# Redesigning a minibinder against a bacterial head decoration protein

The target was a bacterial head decoration protein: MINAINCIYTDATLRIATKGTVKAGTVLGEITAANVLAPYKSDAEDGSEIPSYILVNDVENTTDSSLDVQNVRVIACGQVDGDALVFAKSGDTVDVIKTTLKNNGILVMNVQKGIGD

The starting binder had this sequence: SSKIEITYDLEDVGKDLGPKMEVSFSGDKGSQYYVEFKFKNGKSYELRANSKELAIKNLKKMLELILKEPFSEEVKKQIRKAFEKIIKIIEQ

Modelled complex:
């Protein structure tokens, strides 16, 4: 479970495309046409390439197909520990998105600089 | 610590849902603010803030998020009025 301070929590539907667990702290974006959230991926083209929410708790898709999980708790704004953030796509990093998150109301704190630079 | 609770029930005439808002203030040295807006269908918005300034900023953001919901204009008007009242109470 990830926590935020000076924050807003809300509930949303999370689309999990394949069997597996989306971990607490995963950065999420909104799939515009479907009005659901999905793990942020920098190369997406459906709107989820824009990071806007953080997942609070682990969420599991136990099926062999896409699953929309309702009533998933998310951080909509606030201050979060950058070291707790999780990325679904290999190579995505907090440094690339922290300005976008800040513009959406999520201030990333305590980010380790220079890792992978 | 002091605690002030304000509850709003927003009703749709002939409809089954009205959001409930609860506001509490924890008035120790660095006031803690908690606001909850909950629909009867279980969807909720929960605000936490450690200062007056952040509480007001987050209230404005929460209102923005809530008004994206497909409420009638009558319900949206009531929600705006409730938020204005809460902000005034926080500002003193």
């Amino acid at each position: 479970m990830i926590n935020a301070i000076n924050c807003i929590y809300t509930d949303a539907t999370l689309r999990i495309a394949t069997k597996g667990t989306v971990k607490a702290g995963t950065v999420l974006g909104e799939i515009t046409a479907a009005n659901v959230l999905a793990p942020y991926k920098s190369d997406a083209e459906d709107g989820s390439e824009i990071p806007s929410y953080i997942l609070v708790n682990d969420v599991e898709n136990t099926t062999d197909s896409s699953l929309d999980v309702q009533n998933v708790r998310v951080i909509a704004c606030g201050q979060v520990d950058g070291d707790a953030l999780v990325f679904a796509k290999s190579g995505d990093t907090v440094d690339v998105i922290k300005t976008t998150l800040k513009n959406n109301g999520i201030l990333v704190m305590n980010v380790q600089k220079g890792i992978g630079d | 610590s002091s605690k002030i609770e304000i509850t709003y029930d927003l009703e749709d005439v002939g409809k089954d849902l009205g959001p409930k808002m609860e506001v509490s203030f924890s008035g120790d040295k660095g006031s803690q603010y908690y606001v909850e807006f909950k629909f009867k269908n279980g969807k909720s918005y929960e605000l936490r803030a450690n200062s007056k300034e952040l509480a007001i900023k987050n209230l404005k953001k929460m209102l923005e998020l809530i008004l994206k919901e497909p409420f009638s204009e009558e319900v949206k008007k009531q929600i705006r009025k409730a938020f204005e009242k809460i902000i005034k109470i926080i500002e003193q």

Every structure and outcome here came from computer prediction, not from an experiment.

## S44F and E46K

The starting binder was the first template, the running best against which variants were compared. Its fourth strand carried Ser44, hydrogen-bonded to target Thr10 and Asp11, and Glu46, which paired backbones with target Tyr9 and formed a salt bridge to Arg73.

S44F with E46K was predicted to destabilize the complex severely. No reliable pose emerged, perhaps because lysine repelled Arg73 or phenylalanine fitted poorly beside Asp11.

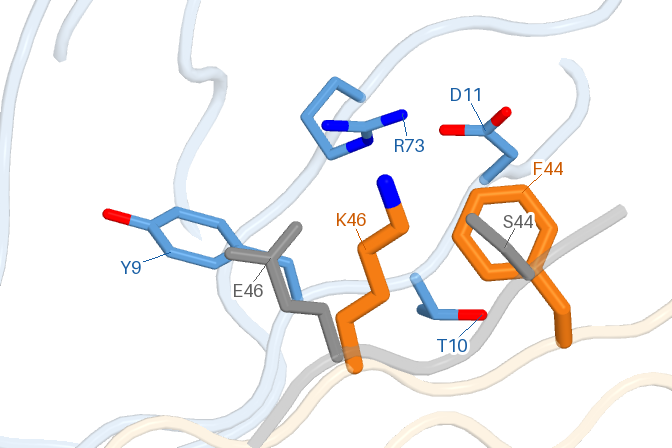
S44F and E46K near target Tyr9, Thr10, Asp11 and Arg73, with old side chains gray, new ones orange and target residues blue. Throughout, dashed lines are the polar contacts of just the one model drawn; the discussion ignores those that don't recur across predictions.

## Y45Q and L54A

Binder Tyr45 rested against target Thr10, and Leu54, on the first helix, against target Asn6. Replacing both brought a large predicted loss. Both contacts survived, and Gln45 even added a hydrogen bond to Thr10, so the cost may have lain in lost hydrophobic bulk.

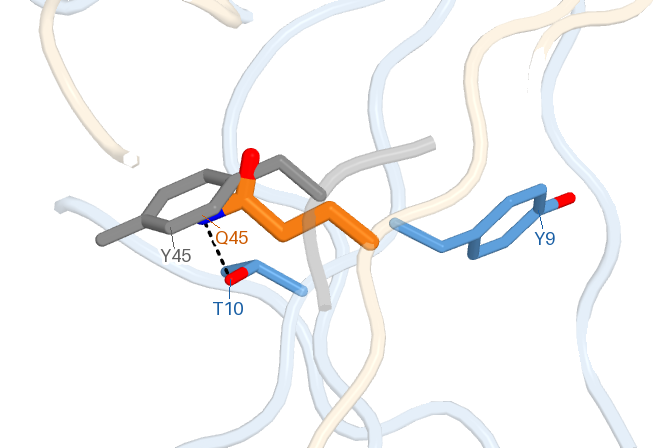
Y45Q near target Tyr9 and Thr10.

## E46N and L65F

These replacements changed the binder's Glu46, partner of target Arg73, and Leu65, which touched target Ile8. They were expected to hurt badly, and the binder could not be placed with confidence. Asparagine cannot form a salt bridge, and phenylalanine may have crowded Ile8.

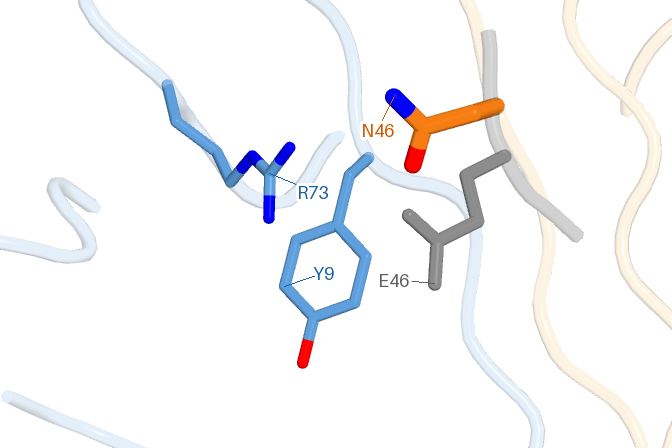
E46N near target Tyr9 and Arg73.

## N50D and N58Q

The binder's loop residue Asn50 and helical Asn58 both hydrogen-bonded to target Asn6, and Asn58 also touched Ile8. This variant was predicted to be harmful. It kept those interactions and added packing on Asn6 from both positions, so the contacts did not explain the loss.

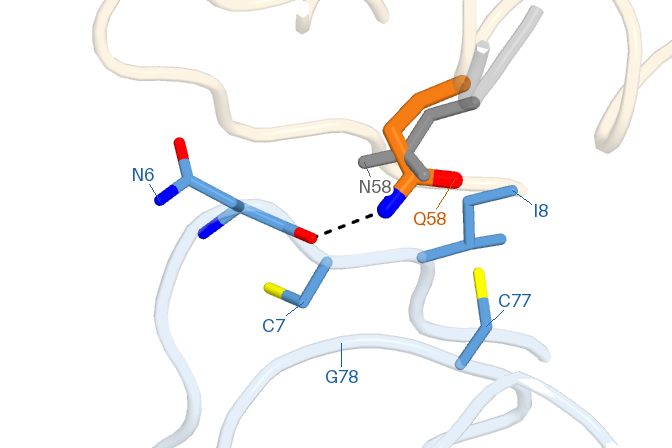
N58Q near target Asn6, Cys7 and Ile8.

## Y45F and L54M

Binder Tyr45 and Leu54, lying against target Thr10 and Asn6 respectively, became phenylalanine and methionine. The pair was predicted to be harmless, though no improvement, and the template stayed. Both contacts persisted, suggesting that the tyrosine hydroxyl was dispensable when the ring and a sizeable residue at 54 remained.

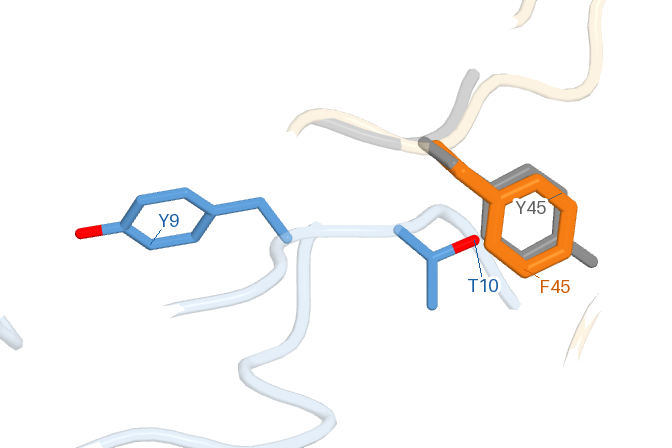
Y45F near target Tyr9 and Thr10.

## R48K and A49L

Binder Arg48 paired its backbone with target Cys7, while Ala49 only grazed target Asn6. Changing them was predicted to be very damaging and left no trustworthy pose. Since lysine preserves the charge, a plausible culprit was leucine's bulk in a space that had held alanine.

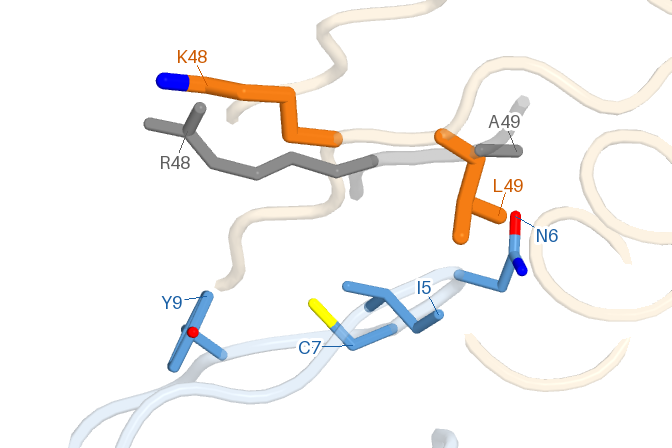
R48K and A49L, laid onto the earlier design's pose, near target Asn6, Cys7 and Tyr9.

## E46I and K61E

Binder Glu46 bridged to target Arg73, and Lys61 lay against target Ile8. The result of replacing them was a steep predicted loss, with no dependable placement. Removing the salt bridge or reversing the charge beside Ile8 could each have been responsible.

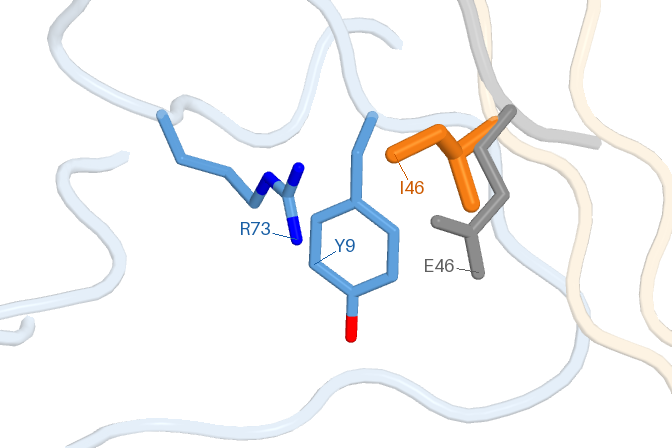
E46I near target Tyr9 and Arg73.

## K61Y and L65V

Both Lys61 and Leu65 of the binder helix touched target Ile8. This pair was predicted to destabilize the complex greatly, leaving its arrangement uncertain. A rigid ring at 61 and a shorter, β-branched residue at 65 may have spoiled the fit around Ile8.

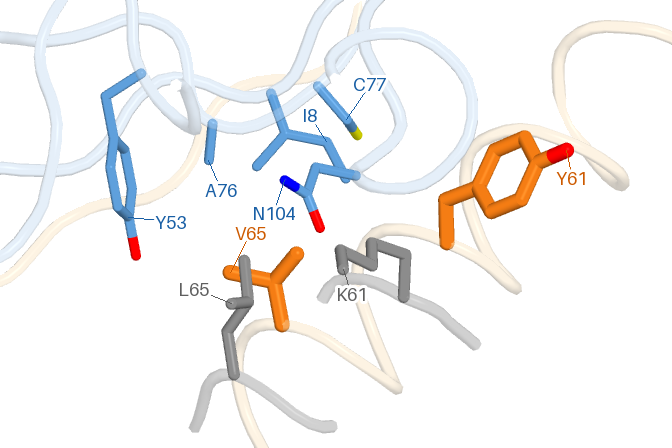
K61Y and L65V near target Ile8, Tyr53, Ala76, Cys77 and Asn104.

## R48V and L65V

Valine replaced both binder Arg48, the backbone partner of target Cys7, and Leu65, next to target Ile8. The variant was expected to hurt considerably and gave no credible pose. Valine suits strands better than helices, which cast some suspicion on L65V, although neither replacement was tested alone.

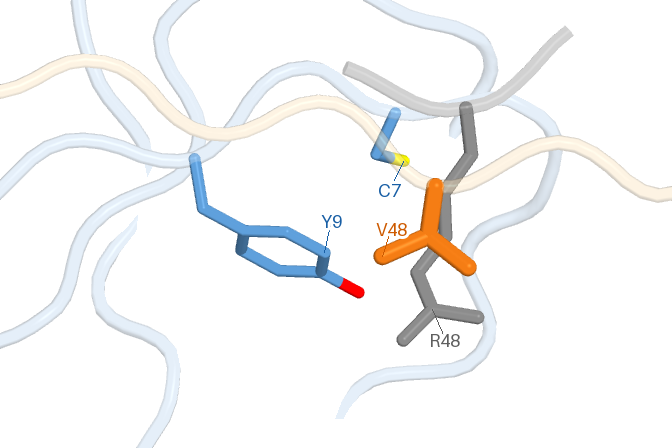
R48V near target Cys7 and Tyr9.

## E46W and L65M

Binder Glu46 engaged target Tyr9 and Arg73, while Leu65 met Ile8. Their replacement was predicted to be highly harmful, and no convincing complex formed. Methionine is a fairly mild substitute for leucine, so exchanging the acid for a bulky indole seemed the likelier cause.

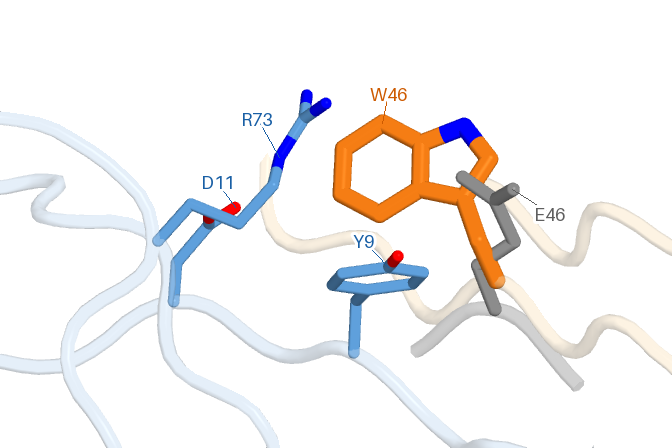
E46W near target Tyr9, Asp11 and Arg73.

## S44T and N58L

Binder Ser44 hydrogen-bonded to target Thr10 and Asp11, while Asn58 bonded to the backbone of target Asn6 and touched Ile8. Together, S44T and N58L were predicted to stabilize the complex, and this variant became the template.

Thr44 kept the backbone hydrogen bonds, though not the side-chain one. Leu58 gave up a hydrogen bond but packed against target Asn6, Cys7 and Ile8, and binder Asn50 gained packing on Asn6. Broader nonpolar contact and threonine's preference for strands may both have contributed.

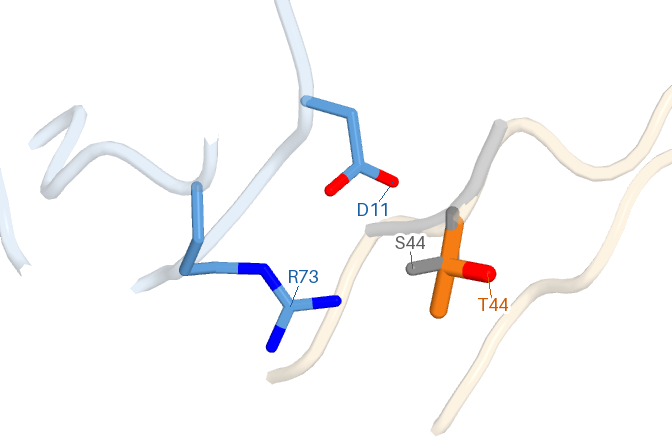
S44T near target Asp11 and Arg73.

## K43R and E46N

In the new template, Lys43 only brushed target Thr10 and Asp11, and Glu46 still bridged to target Arg73. A large predicted loss followed their replacement, with no reliable pose. K43R was conservative and peripheral, which pointed to the missing acid at 46.

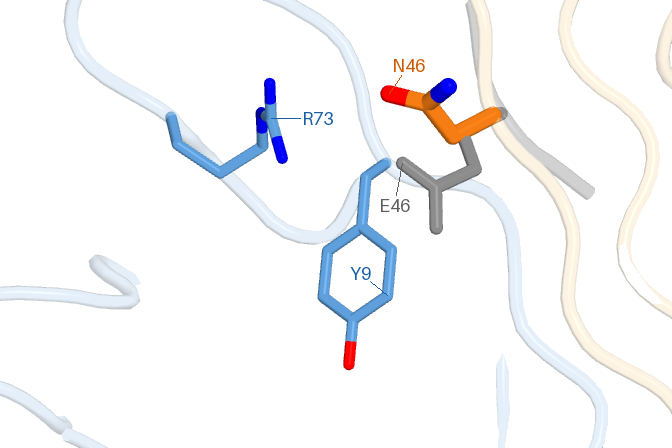
E46N near target Tyr9 and Arg73.

## F25I and R48H

Binder Phe25, on the second strand, had no lasting target contact, and Arg48 met target Cys7 through its backbone. The replacements were predicted to be advantageous, and both were carried into the template.

His48 kept the backbone pairing and added packing against target Cys7 and Tyr9, which its compact ring may have suited. Ile25 stayed off the interface, but an effect through the fold could not be excluded.

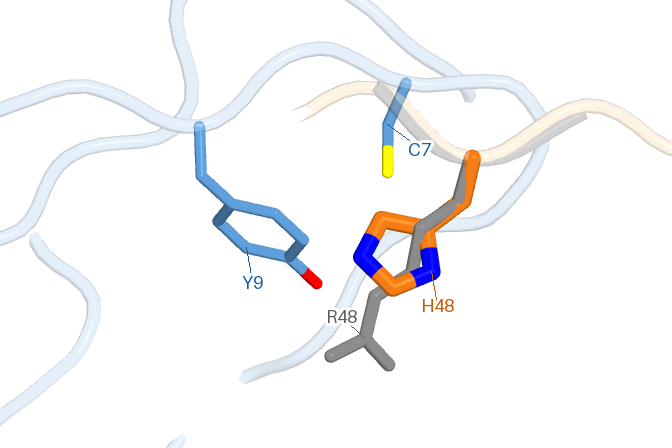
R48H near target Cys7 and Tyr9.

## Y45F and L54M on the updated template

Binder Tyr45 and Leu54 still touched target Thr10 and Asn6. The replacements were predicted to be tolerated, without a gain, and were not kept. Both contacts remained, although binder Asn50 stopped packing on Asn6. Side chains of similar size and character again appeared interchangeable here.

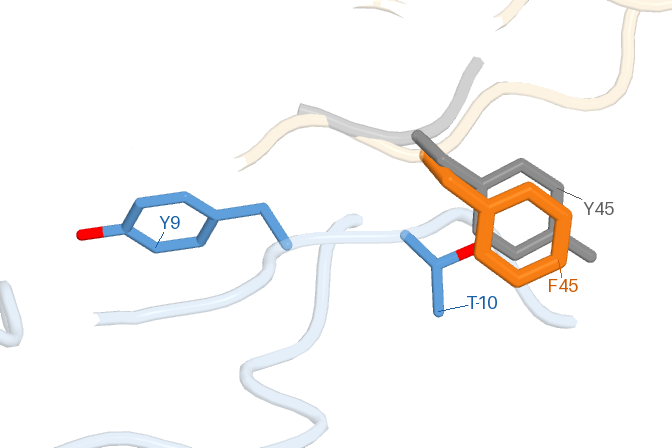
Y45F near target Tyr9 and Thr10.

## L58F and K61I

Binder Leu58 covered target Asn6, Cys7 and Ile8, and Lys61 also touched Ile8. Changing both was expected to hurt. Each new residue reached target Cys77, but binder His48, Asn50 and Leu65 lost packing on Cys7, Asn6 and Ile8, respectively. The new shapes may have shifted the binder out of its snug fit.

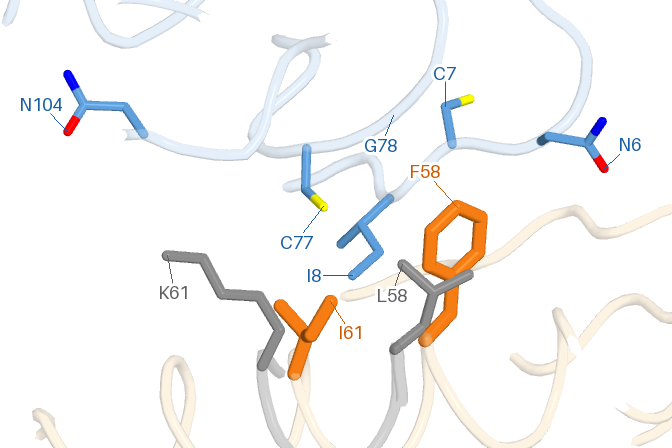
L58F and K61I near target Asn6, Cys7, Ile8 and Cys77.

## K43Y and E46A

Binder Lys43 now touched target Asp11 and hydrogen-bonded to its backbone, while Glu46 paired with target Tyr9 and Arg73. This variant was predicted to be severely damaging.

Tyr43 had no steady target contact, and Ala46 held Tyr9 but lost the salt bridge. Binder Glu36 took up Arg73 and new backbone bonds formed, yet His48 and Asn50 lost their packing. An acid elsewhere apparently could not make up for these losses.

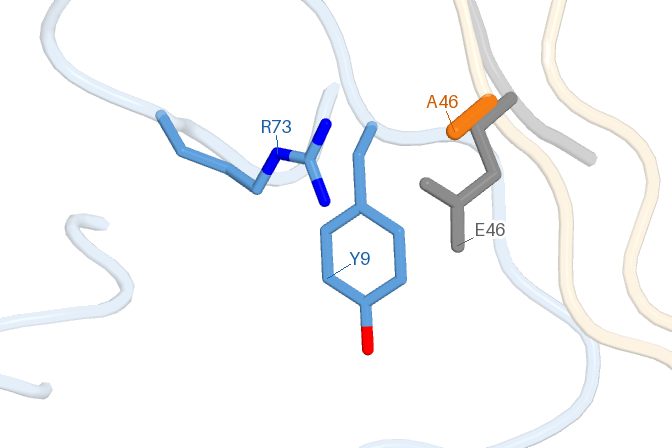
E46A near target Tyr9 and Arg73.

## N50S and L58T

Binder Asn50 bonded to and packed against target Asn6, which Leu58 touched along with Cys7 and Ile8. The smaller replacements were predicted to destabilize the complex. Ser50 added a hydrogen bond to Asn6 and binder Lys61 reached target Cys77, but neither new residue packed on Asn6. That lost coverage may have outweighed the additions.

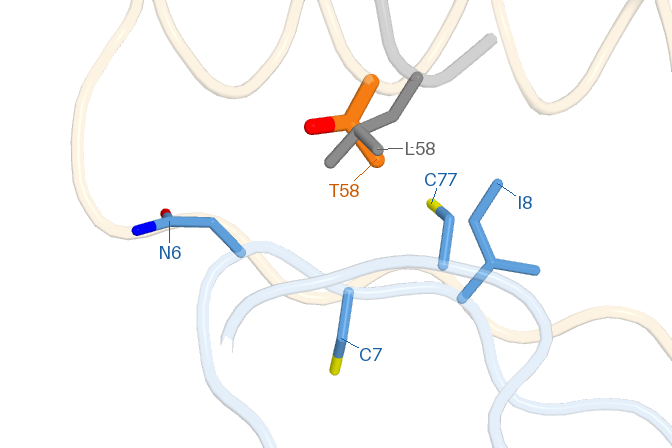
L58T near target Asn6, Cys7, Ile8 and Cys77.

## A49Y and L54M

Binder Ala49 made only glancing contact with target Asn6, against which Leu54 packed. Replacing them gave a large predicted loss.

Tyr49 hardly reached Asn6, while Met54 kept its contact. Binder Asn50 traded packing on Asn6 for a hydrogen bond, and Leu58 lost target Ile8 as Tyr45 gained it. Because L54M had been tolerated alongside Y45F, bulk at 49 was the likelier problem.

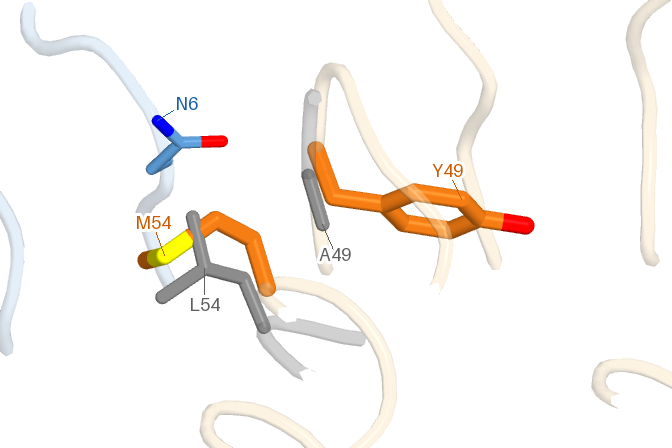
L54M and A49Y near target Asn6.

## I4S and K40S

Neither binder Ile4, on the first strand, nor Lys40, in a loop, had a steady contact with the target. The two serines were predicted to be helpful, and the variant became the template. They made no steady contact either, so the interface offered no explanation.

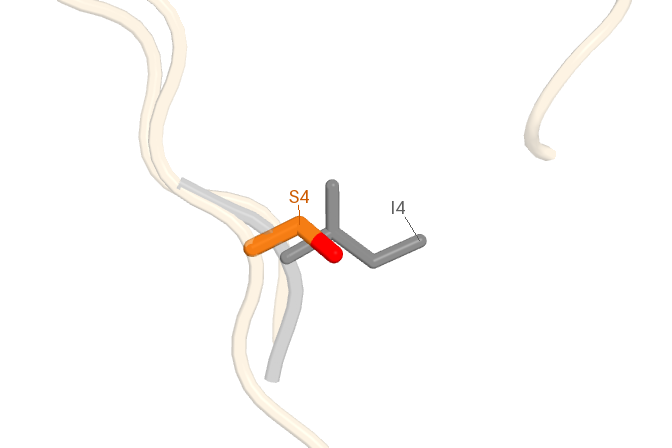
I4S, with no target residue close enough to be drawn.

## The final design

That last variant was the best overall, a large predicted gain over the start, with a confidently modelled interface. It carried I4S, F25I, K40S, S44T, R48H and N58L.

Its sequence was: SSKSEITYDLEDVGKDLGPKMEVSISGDKGSQYYVEFKFSNGKTYELHANSKELAIKLLKKMLELILKEPFSEEVKKQIRKAFEKIIKIIEQ

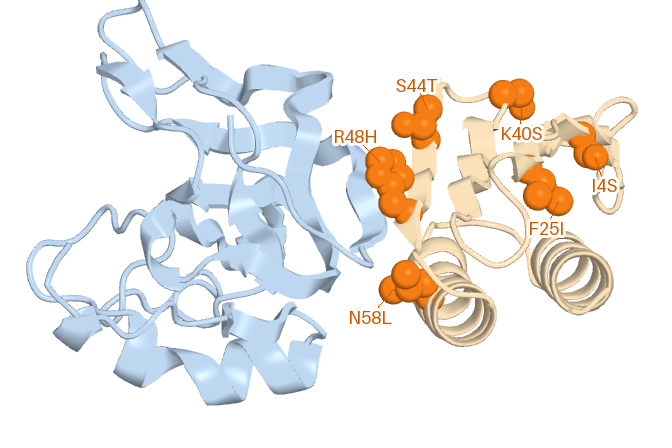
The whole final complex, with the target pale blue, the binder pale orange and side chains that differ from the start as orange spheres.

## What this target wants from a binder

The predictions favored a binder strand running along target Asn6 to Asp11, with a helix covering Ile8. On that strand, they favored glutamate at 46 to pair with target Arg73, an aromatic ring at 45 against Thr10, and histidine at 48 against Cys7 and Tyr9. Binder Lys43 and Thr44 supplied hydrogen bonds at the Asp11 end, and Asn50 held Asn6 at the other.

On the helix, they favored leucine or methionine at 54 beside target Asn6, and leucine at 58 across Asn6, Cys7 and Ile8. Binder Lys61, Met62 and Leu65 completed the packing around Ile8, although Met62 was never varied.

The predictions disfavored removing the acid at 46, enlarging Ala49, trimming the side chains at 45 and 54 together, and every replacement tried at 61 or 65. Extra hydrogen bonds or contacts did not reliably bring a predicted gain, especially when existing packing was lost. All replacements came in pairs, so these preferences for single positions remained inferences.